Reading a designed interface, one edit at a time: a minibinder and an EVE domain-containing protein

The target is an EVE domain-containing protein from Bacillales; the sequence shown may be one domain of it.

Target sequence: MEKLICFSASSFGKAYANFMRAVAKPSRINEQHQKEWDFIGSELYSVWAMKYSKKNNLLWNKINIGDMALFYGDRKFIGYGRIKFTVQNERIAKEYFHDPIYSLIIGLEPVVLVESNREKMWQLFRYAAGARVQGMMIPNLQKQQRILSNYETIFDFLKYILDLDEMPDHEAL

Starting binder sequence, a 74-residue minibinder: MEEIIDRLDYLGHIAMWTRFLAEDLKEGKPPDDNFEDEEIKKAFKKLSKEELKEIIEILKEAEEDAETMIEALE

The two are predicted to dock like this:
Amino acid sequence: MEKLICFSASSFGKAYANFMRAVAKPSRINEQHQKEWDFIGSELYSVWAMKYSKKNNLLWNKINIGDMALFYGDRKFIGYGRIKFTVQNERIAKEYFHDPIYSLIIGLEPVVLVESNREKMWQLFRYAAGARVQGMMIPNLQKQQRILSNYETIFDFLKYILDLDEMPDHEAL
Amino acid sequence: MEEIIDRLDYLGHIAMWTRFLAEDLKEGKPPDDNFEDEEIKKAFKKLSKEELKEIIEILKEAEEDAETMIEALE
């Protein structure tokens, strides 16, 4: 079952700068990595990452291919994209984040940038006004089931909460 | 009832990430780049190692309690 995963990319630290450099500007993964891992293709990817720690590794391992990422910063949503692969790799971390510690790599289909308020999701998830996305947040199974009982896909849910028109595959530009 | 469970889930999540912040600071490590709340980071940086140790234990208990309450209510 695909799930919604939320990531924080606050403008007050390095996270937003990393988001704008590696996520908002899709790129091809170096051919050497494509040869090493058959799940990394030649298409454009947005690249996100978590710093390596035992705690972050446990969270990162909960990510499944096909999960839908929703990026949050400064009390609003700033982008979304489908996760295509995960790999732990220091070379990719150096290439995209200039520090091998960002080795918990998350490869996504090119992220669609948005600037959307959080109110519809906060209302559906019944979050208090002071709530925020911190780090990586996976809403619990009950919230995931609530999404899929009211929407055919996680993307259909995102269309609602982000006020997207019906999203044609080829016409979003 | 769904609202109560939803809020307990959020509480557990925030307690976990706040515990991560406190643990990193106690060990002399910088906060995780993905920790968004600047006011909490600023406040926690002023705390002693003993205060951080106490907060870590409080947050561990909050995480466990939230999970237990959700399980009991489901």

Every structure and every outcome described here is computed by a model; none has been measured in an experiment.

1. The first variant carries E74Q, at the loop residue that ends the chain. As for E74Q, the binder is predicted to end up binding about as well as before. The edit exchanges a negatively charged side chain for a neutral one of similar size. Neither the parent sequence nor the variant is given a pose that can be trusted, so there are no contacts to compare and the result stays unexplained. The parent sequence remains the starting binder.

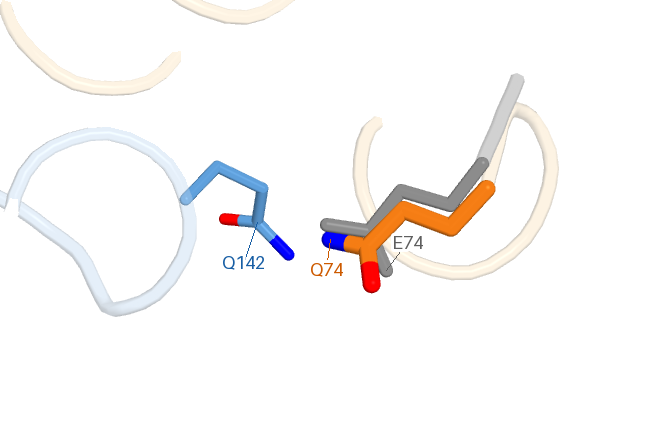
E74Q in close-up, with the old side chain in gray, the new one in orange and target residue Q142 in blue. In every panel, a dashed line is a polar contact in that particular model; the text follows the consensus of the predictions, so the two can differ.

2. The next variant carries D6Q, in the first helix of the binder. Should D6Q be made, recognition of the target is predicted to deteriorate. Glutamine is longer than aspartate and has no charge, so any attraction between D6 and a positive group on the target would be weakened. That is only a possibility here, because the model still offers no dependable pose before or after the edit. D6 stays, and the parent sequence is unchanged.

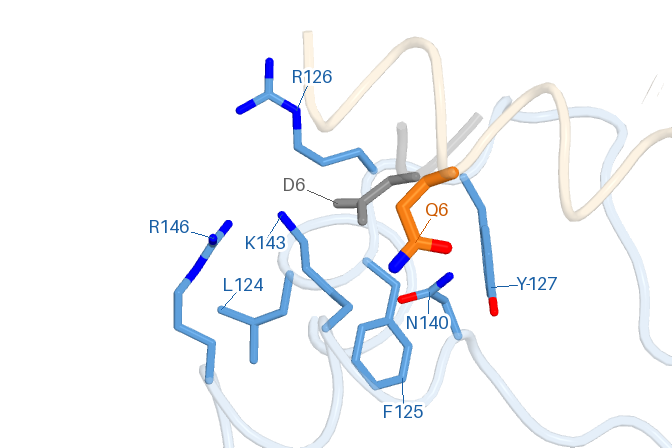
D6Q in close-up, with target residues L124, F125, R126, Y127, N140, K143 and R146.

3. This variant carries F20L, further along the first helix. Against the target, the F20L variant is predicted to perform worse than the parent sequence. Both side chains are hydrophobic, but leucine is smaller and lacks the flat aromatic ring. If F20 faces the target, the loss of that ring may be what costs the variant, though without a reliable pose on either side the contacts cannot confirm it. F20 is kept.

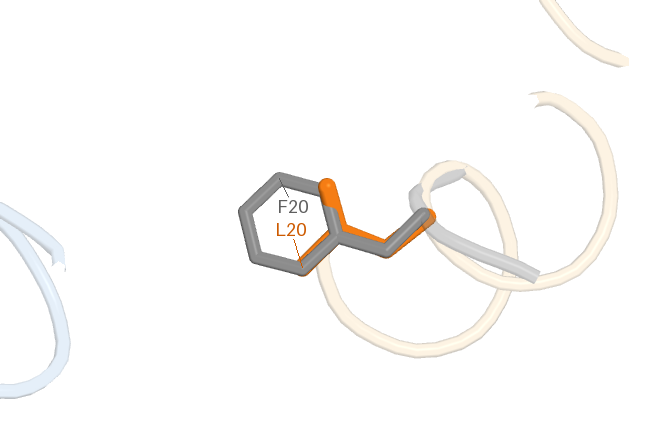
F20L in close-up, with the old binder laid onto the new pose; no target residue is close enough to be drawn.

4. The variant here carries M1N, at the loop residue that begins the chain. Predicted interface quality for M1N against the target is better than that of the parent sequence. The edit replaces a flexible hydrophobic side chain with a short polar one. In the variant's modelled complex, N1 makes no lasting contact with the target, so the gain cannot be credited to a new bond at this position. Contacts alone do not explain it. M1N is carried forward, and the parent sequence now includes it.

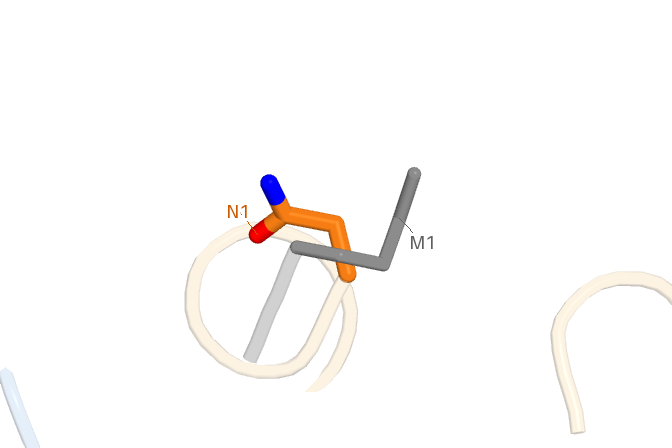
M1N in close-up; no target residue is close enough to be drawn.

5. This variant carries E2R, at the start of the first helix. The binder bearing E2R is predicted to stick to the target worse than the parent sequence. In the parent sequence, the negative side chain of E2 forms a salt bridge with the target's R126. Arginine reverses the charge, and two positive groups repel each other, which probably accounts for the loss. The variant has no trustworthy pose, so where R2 goes instead is unknown. E2 is retained.

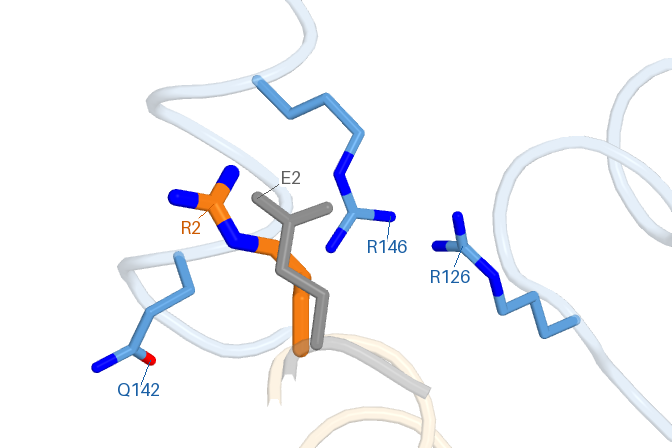
E2R in close-up, with target residues R126, Q142 and R146.

6. The next variant carries E71K, near the end of the third helix. E71K vs. the parent sequence: predicted to be stronger. The edit turns a negative side chain into a positive one, yet neither E71 nor K71 keeps any steady contact with the target. The benefit therefore has no visible source at the interface, and the contacts leave it unexplained. E71K is carried forward, so the parent sequence now holds M1N/E71K.

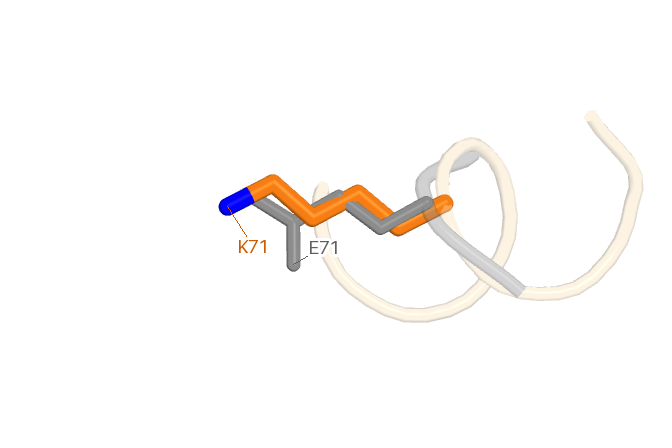
E71K in close-up; no target residue is close enough to be drawn.

7. This variant carries E36K, in the loop between the first and second helices. As for E36K, the binder is predicted to end up binding far worse. In the parent sequence, the side chain of E36 hydrogen-bonds to the target's S8 and rests against S8, S10 and Y72, while its backbone hydrogen-bonds to Q134. With lysine there, the model no longer settles on a dependable pose. Reversing the charge at such a well-connected position is the likely reason. E36 stays.

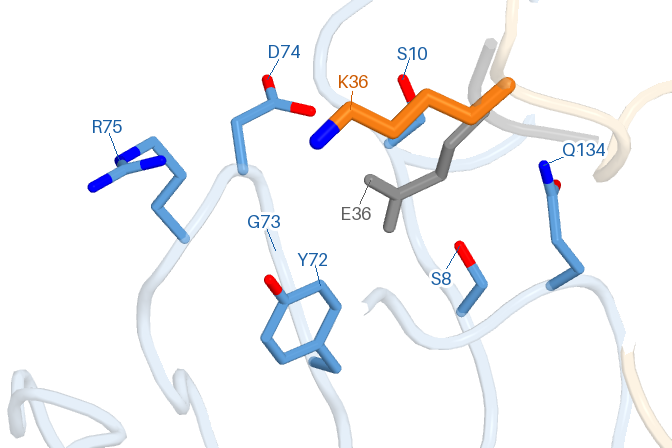
E36K in close-up, with target residues S8, S10, Y72, G73, D74, R75 and Q134.

8. The variant here carries D37Y, one residue further along the same loop. Should D37Y be made, recognition of the target is predicted to deteriorate. D37 only grazes the target's R132 and Q134, whereas Y37 lies against R132 and its side chain hydrogen-bonds to the backbone of R132. Elsewhere, the binder's Y10 gains contact with M137, and N34 gains hydrogen bonds to S8 and Q134. Against these, N34 loses both its backbone pairing and its close contact with G135, and R7 loses a hydrogen bond to the backbone of R126. The bulky aromatic ring may disturb the neighboring loop more than its own contacts repay. D37 is kept.

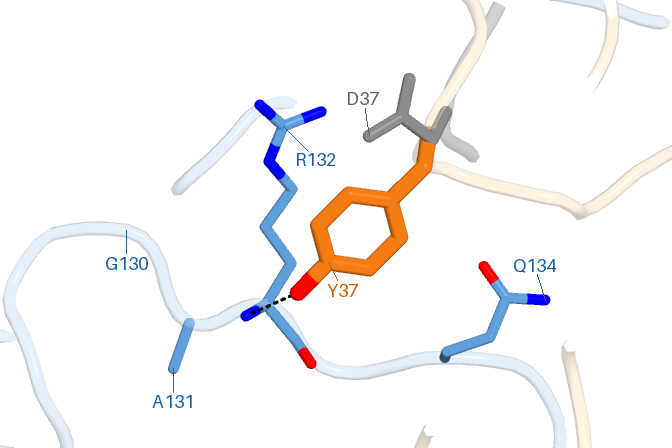
D37Y in close-up, with target residues G130, A131, R132 and Q134.

9. This variant carries D9N, in the first helix. Against the target, the D9N variant is predicted to perform far worse than the parent sequence. D9 forms a salt bridge with the target's K143, touches both K143 and N140, and hydrogen-bonds through its side chain to the backbone of N140. Asparagine is almost the same size but carries no charge, so it cannot make that salt bridge. The missing charge is the likeliest cause, although the variant has no reliable pose in which to check the other contacts. D9 remains.

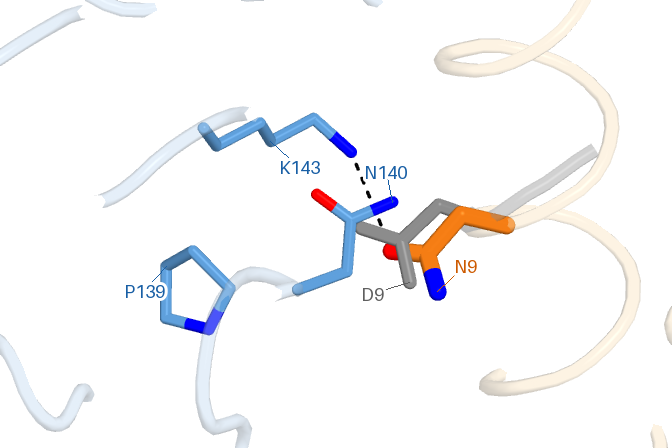
D9N in close-up, with target residues P139, N140 and K143.

10. The next variant carries E74D, at the last residue of the chain. Predicted interface quality for E74D against the target is about equal to that of the parent sequence. E74 hydrogen-bonds to the target's Q142 and lies against it. D74, one carbon shorter, keeps the hydrogen bond but gives up the close packing. At the same time, the binder's I5 comes into contact with Q142, and the backbone of F20 gains a hydrogen bond to K55. The same charge on a shorter side chain seems to serve about equally well here. E74D is not carried forward.

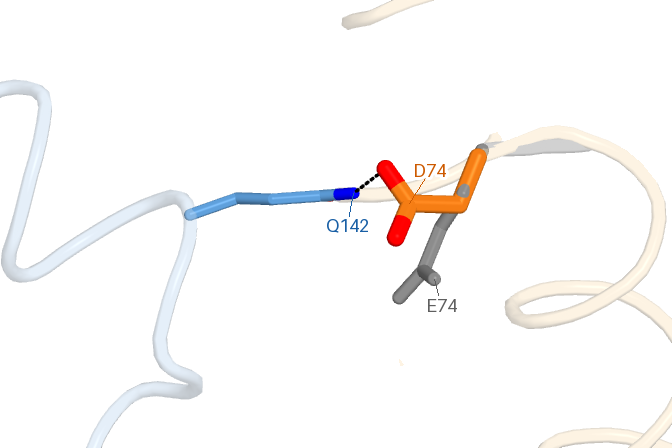
E74D in close-up, with target residue Q142.

11. This variant carries F20D, in the first helix. The binder bearing F20D is predicted to stick to the target far worse than the parent sequence. F20 now has a visible role: its ring rests on the target's L59 and on K55. Aspartate is small, charged and poorly suited to lying against a leucine, which probably explains the loss. No dependable pose remains for the variant. F20 stays, and the parent sequence is still the one with M1N/E71K.

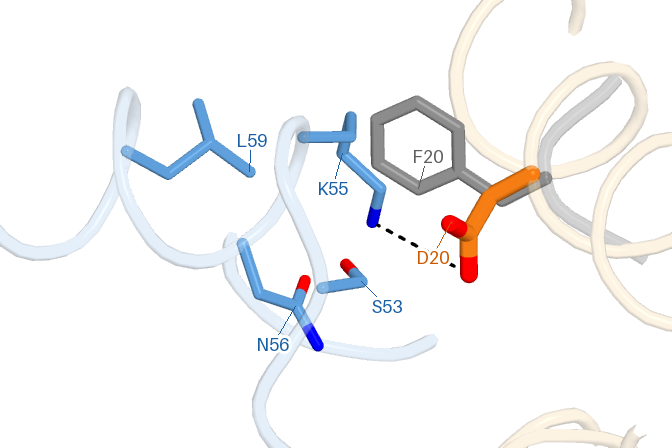
F20D in close-up, with target residues S53, K55, N56 and L59.

12. The variant here carries E36H, in the loop after the first helix. E36H vs. the parent sequence: predicted to be weaker. H36 preserves a good deal of what E36 does: the side-chain hydrogen bond to the target's S8, the contact with S8 and S10, and the backbone hydrogen bond to Q134. It loses contact with Y72, and the backbone of neighboring N34 loses its hydrogen bond to S8. Histidine also lacks the full negative charge of glutamate, and that may contribute. E36 is kept.

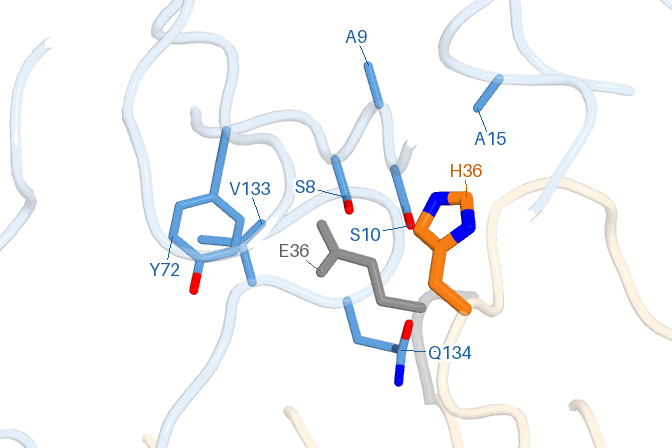
E36H in close-up, with target residues S8, A9, S10, A15, Y72, V133 and Q134.

13. This variant carries F35R, in the same loop, just before E36. As for F35R, the binder is predicted to end up binding far better. F35 lays its aromatic ring against the target's polar Q134. R35 gives up that contact, and its backbone hydrogen-bonds to S10. Nearby, the backbone of E36 gains a hydrogen bond to R132 while E36 loses its bond to S8; in the first helix, I5 meets Q142 and H13 meets Q134, while R7 loses its bond to the backbone of R126. A polar side chain may simply suit this spot better than a large hydrophobic one, but no contact by the arginine side chain itself accounts for the size of the gain. F35R is carried forward, and the parent sequence becomes M1N/E71K/F35R.

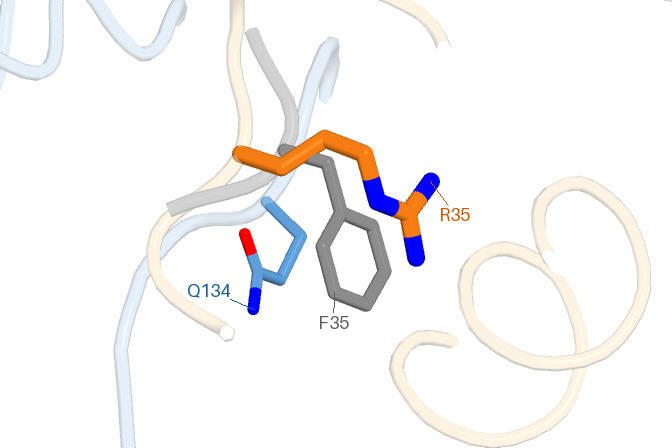
F35R in close-up, with target residue Q134.

14. The next variant carries E54L, in the third helix. Should E54L be made, recognition of the target is predicted to continue unaltered. A charged side chain gives way to a hydrophobic one, but neither E54 nor L54 makes steady contact with the target. A position away from the interface has little direct say in binding, which fits the result. E54L is not carried forward.

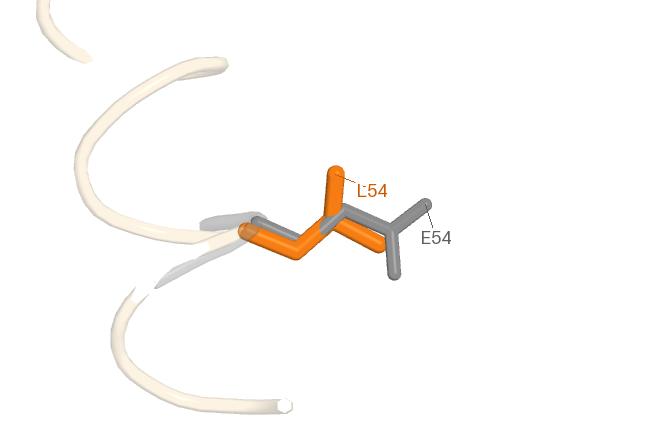
E54L in close-up; no target residue is close enough to be drawn.

15. This variant carries E74Q, the chain-end edit seen earlier, now made in the parent sequence with M1N/E71K/F35R. Against the target, the E74Q variant is predicted to perform on par with the parent sequence. E74 and Q74 alike make only fleeting contact with the target's Q142. With so little contact to begin with, losing the charge probably matters little. The parent sequence stands.

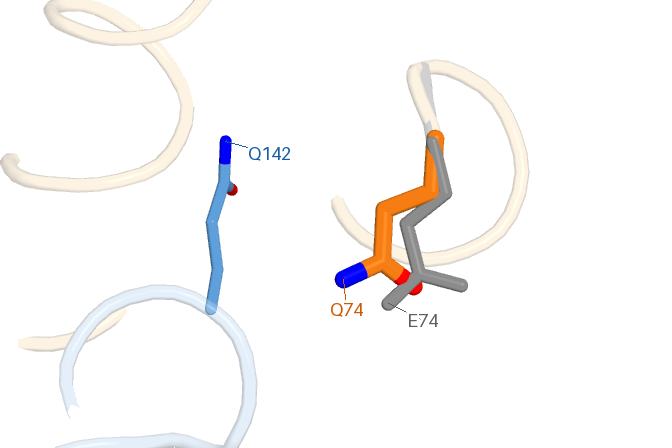
E74Q in close-up in the later parent sequence, with target residue Q142.

The overall best is therefore the variant with M1N/E71K/F35R, predicted to be far better than the starting binder and now modelled with a confident interface.

Final binder sequence: NEEIIDRLDYLGHIAMWTRFLAEDLKEGKPPDDNREDEEIKKAFKKLSKEELKEIIEILKEAEEDAETMIKALE

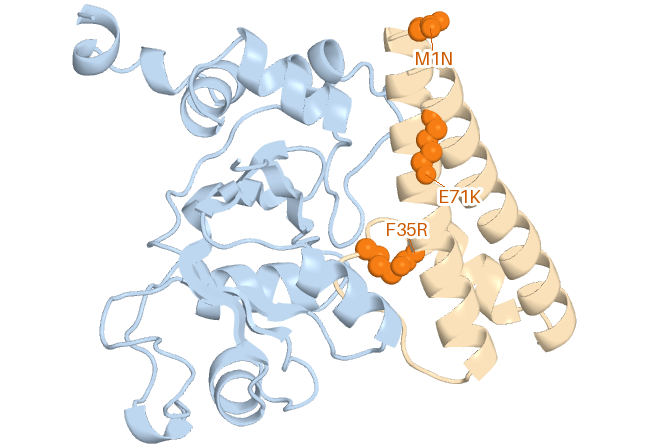
The whole final complex, with the target in pale blue, the binder in pale orange, and the side chains that differ from the starting binder as orange spheres.

What does this target want from a binder? The predictions favor a first helix that presents acids to the target's basic patch. In the final model, E2 and D6 form salt bridges with R126 and R146, and D9 does so with K143. These positions call for a negative side chain: reversing the charge at E2, or removing it at D6 or D9, is predicted to weaken binding.

Further along that helix, position 20 favors a large aromatic side chain against K55 and L59. Leucine is predicted to be worse there, and aspartate far worse. W17 also covers L59 and reaches Q134, G135 and M136, but no edit tests it.

In the loop, position 36 favors glutamate, which touches S10, F12, Y72 and R132; histidine is predicted to be worse and lysine far worse. It does sit near the target's D74, a like charge, so the fit is not ideal. Position 35 favors arginine over phenylalanine, for reasons the contacts only partly show. At position 37, aspartate is preferred to a bulky tyrosine.

The chain end at position 74 tolerates glutamate, aspartate or glutamine, and position 54 accepts leucine as readily as glutamate. M1N and E71K are each predicted to help without touching the target, so they are better treated as observations than as rules. Above all, the predictions advise against giving up the acids that face the target's basic residues, or the aromatic ring at position 20.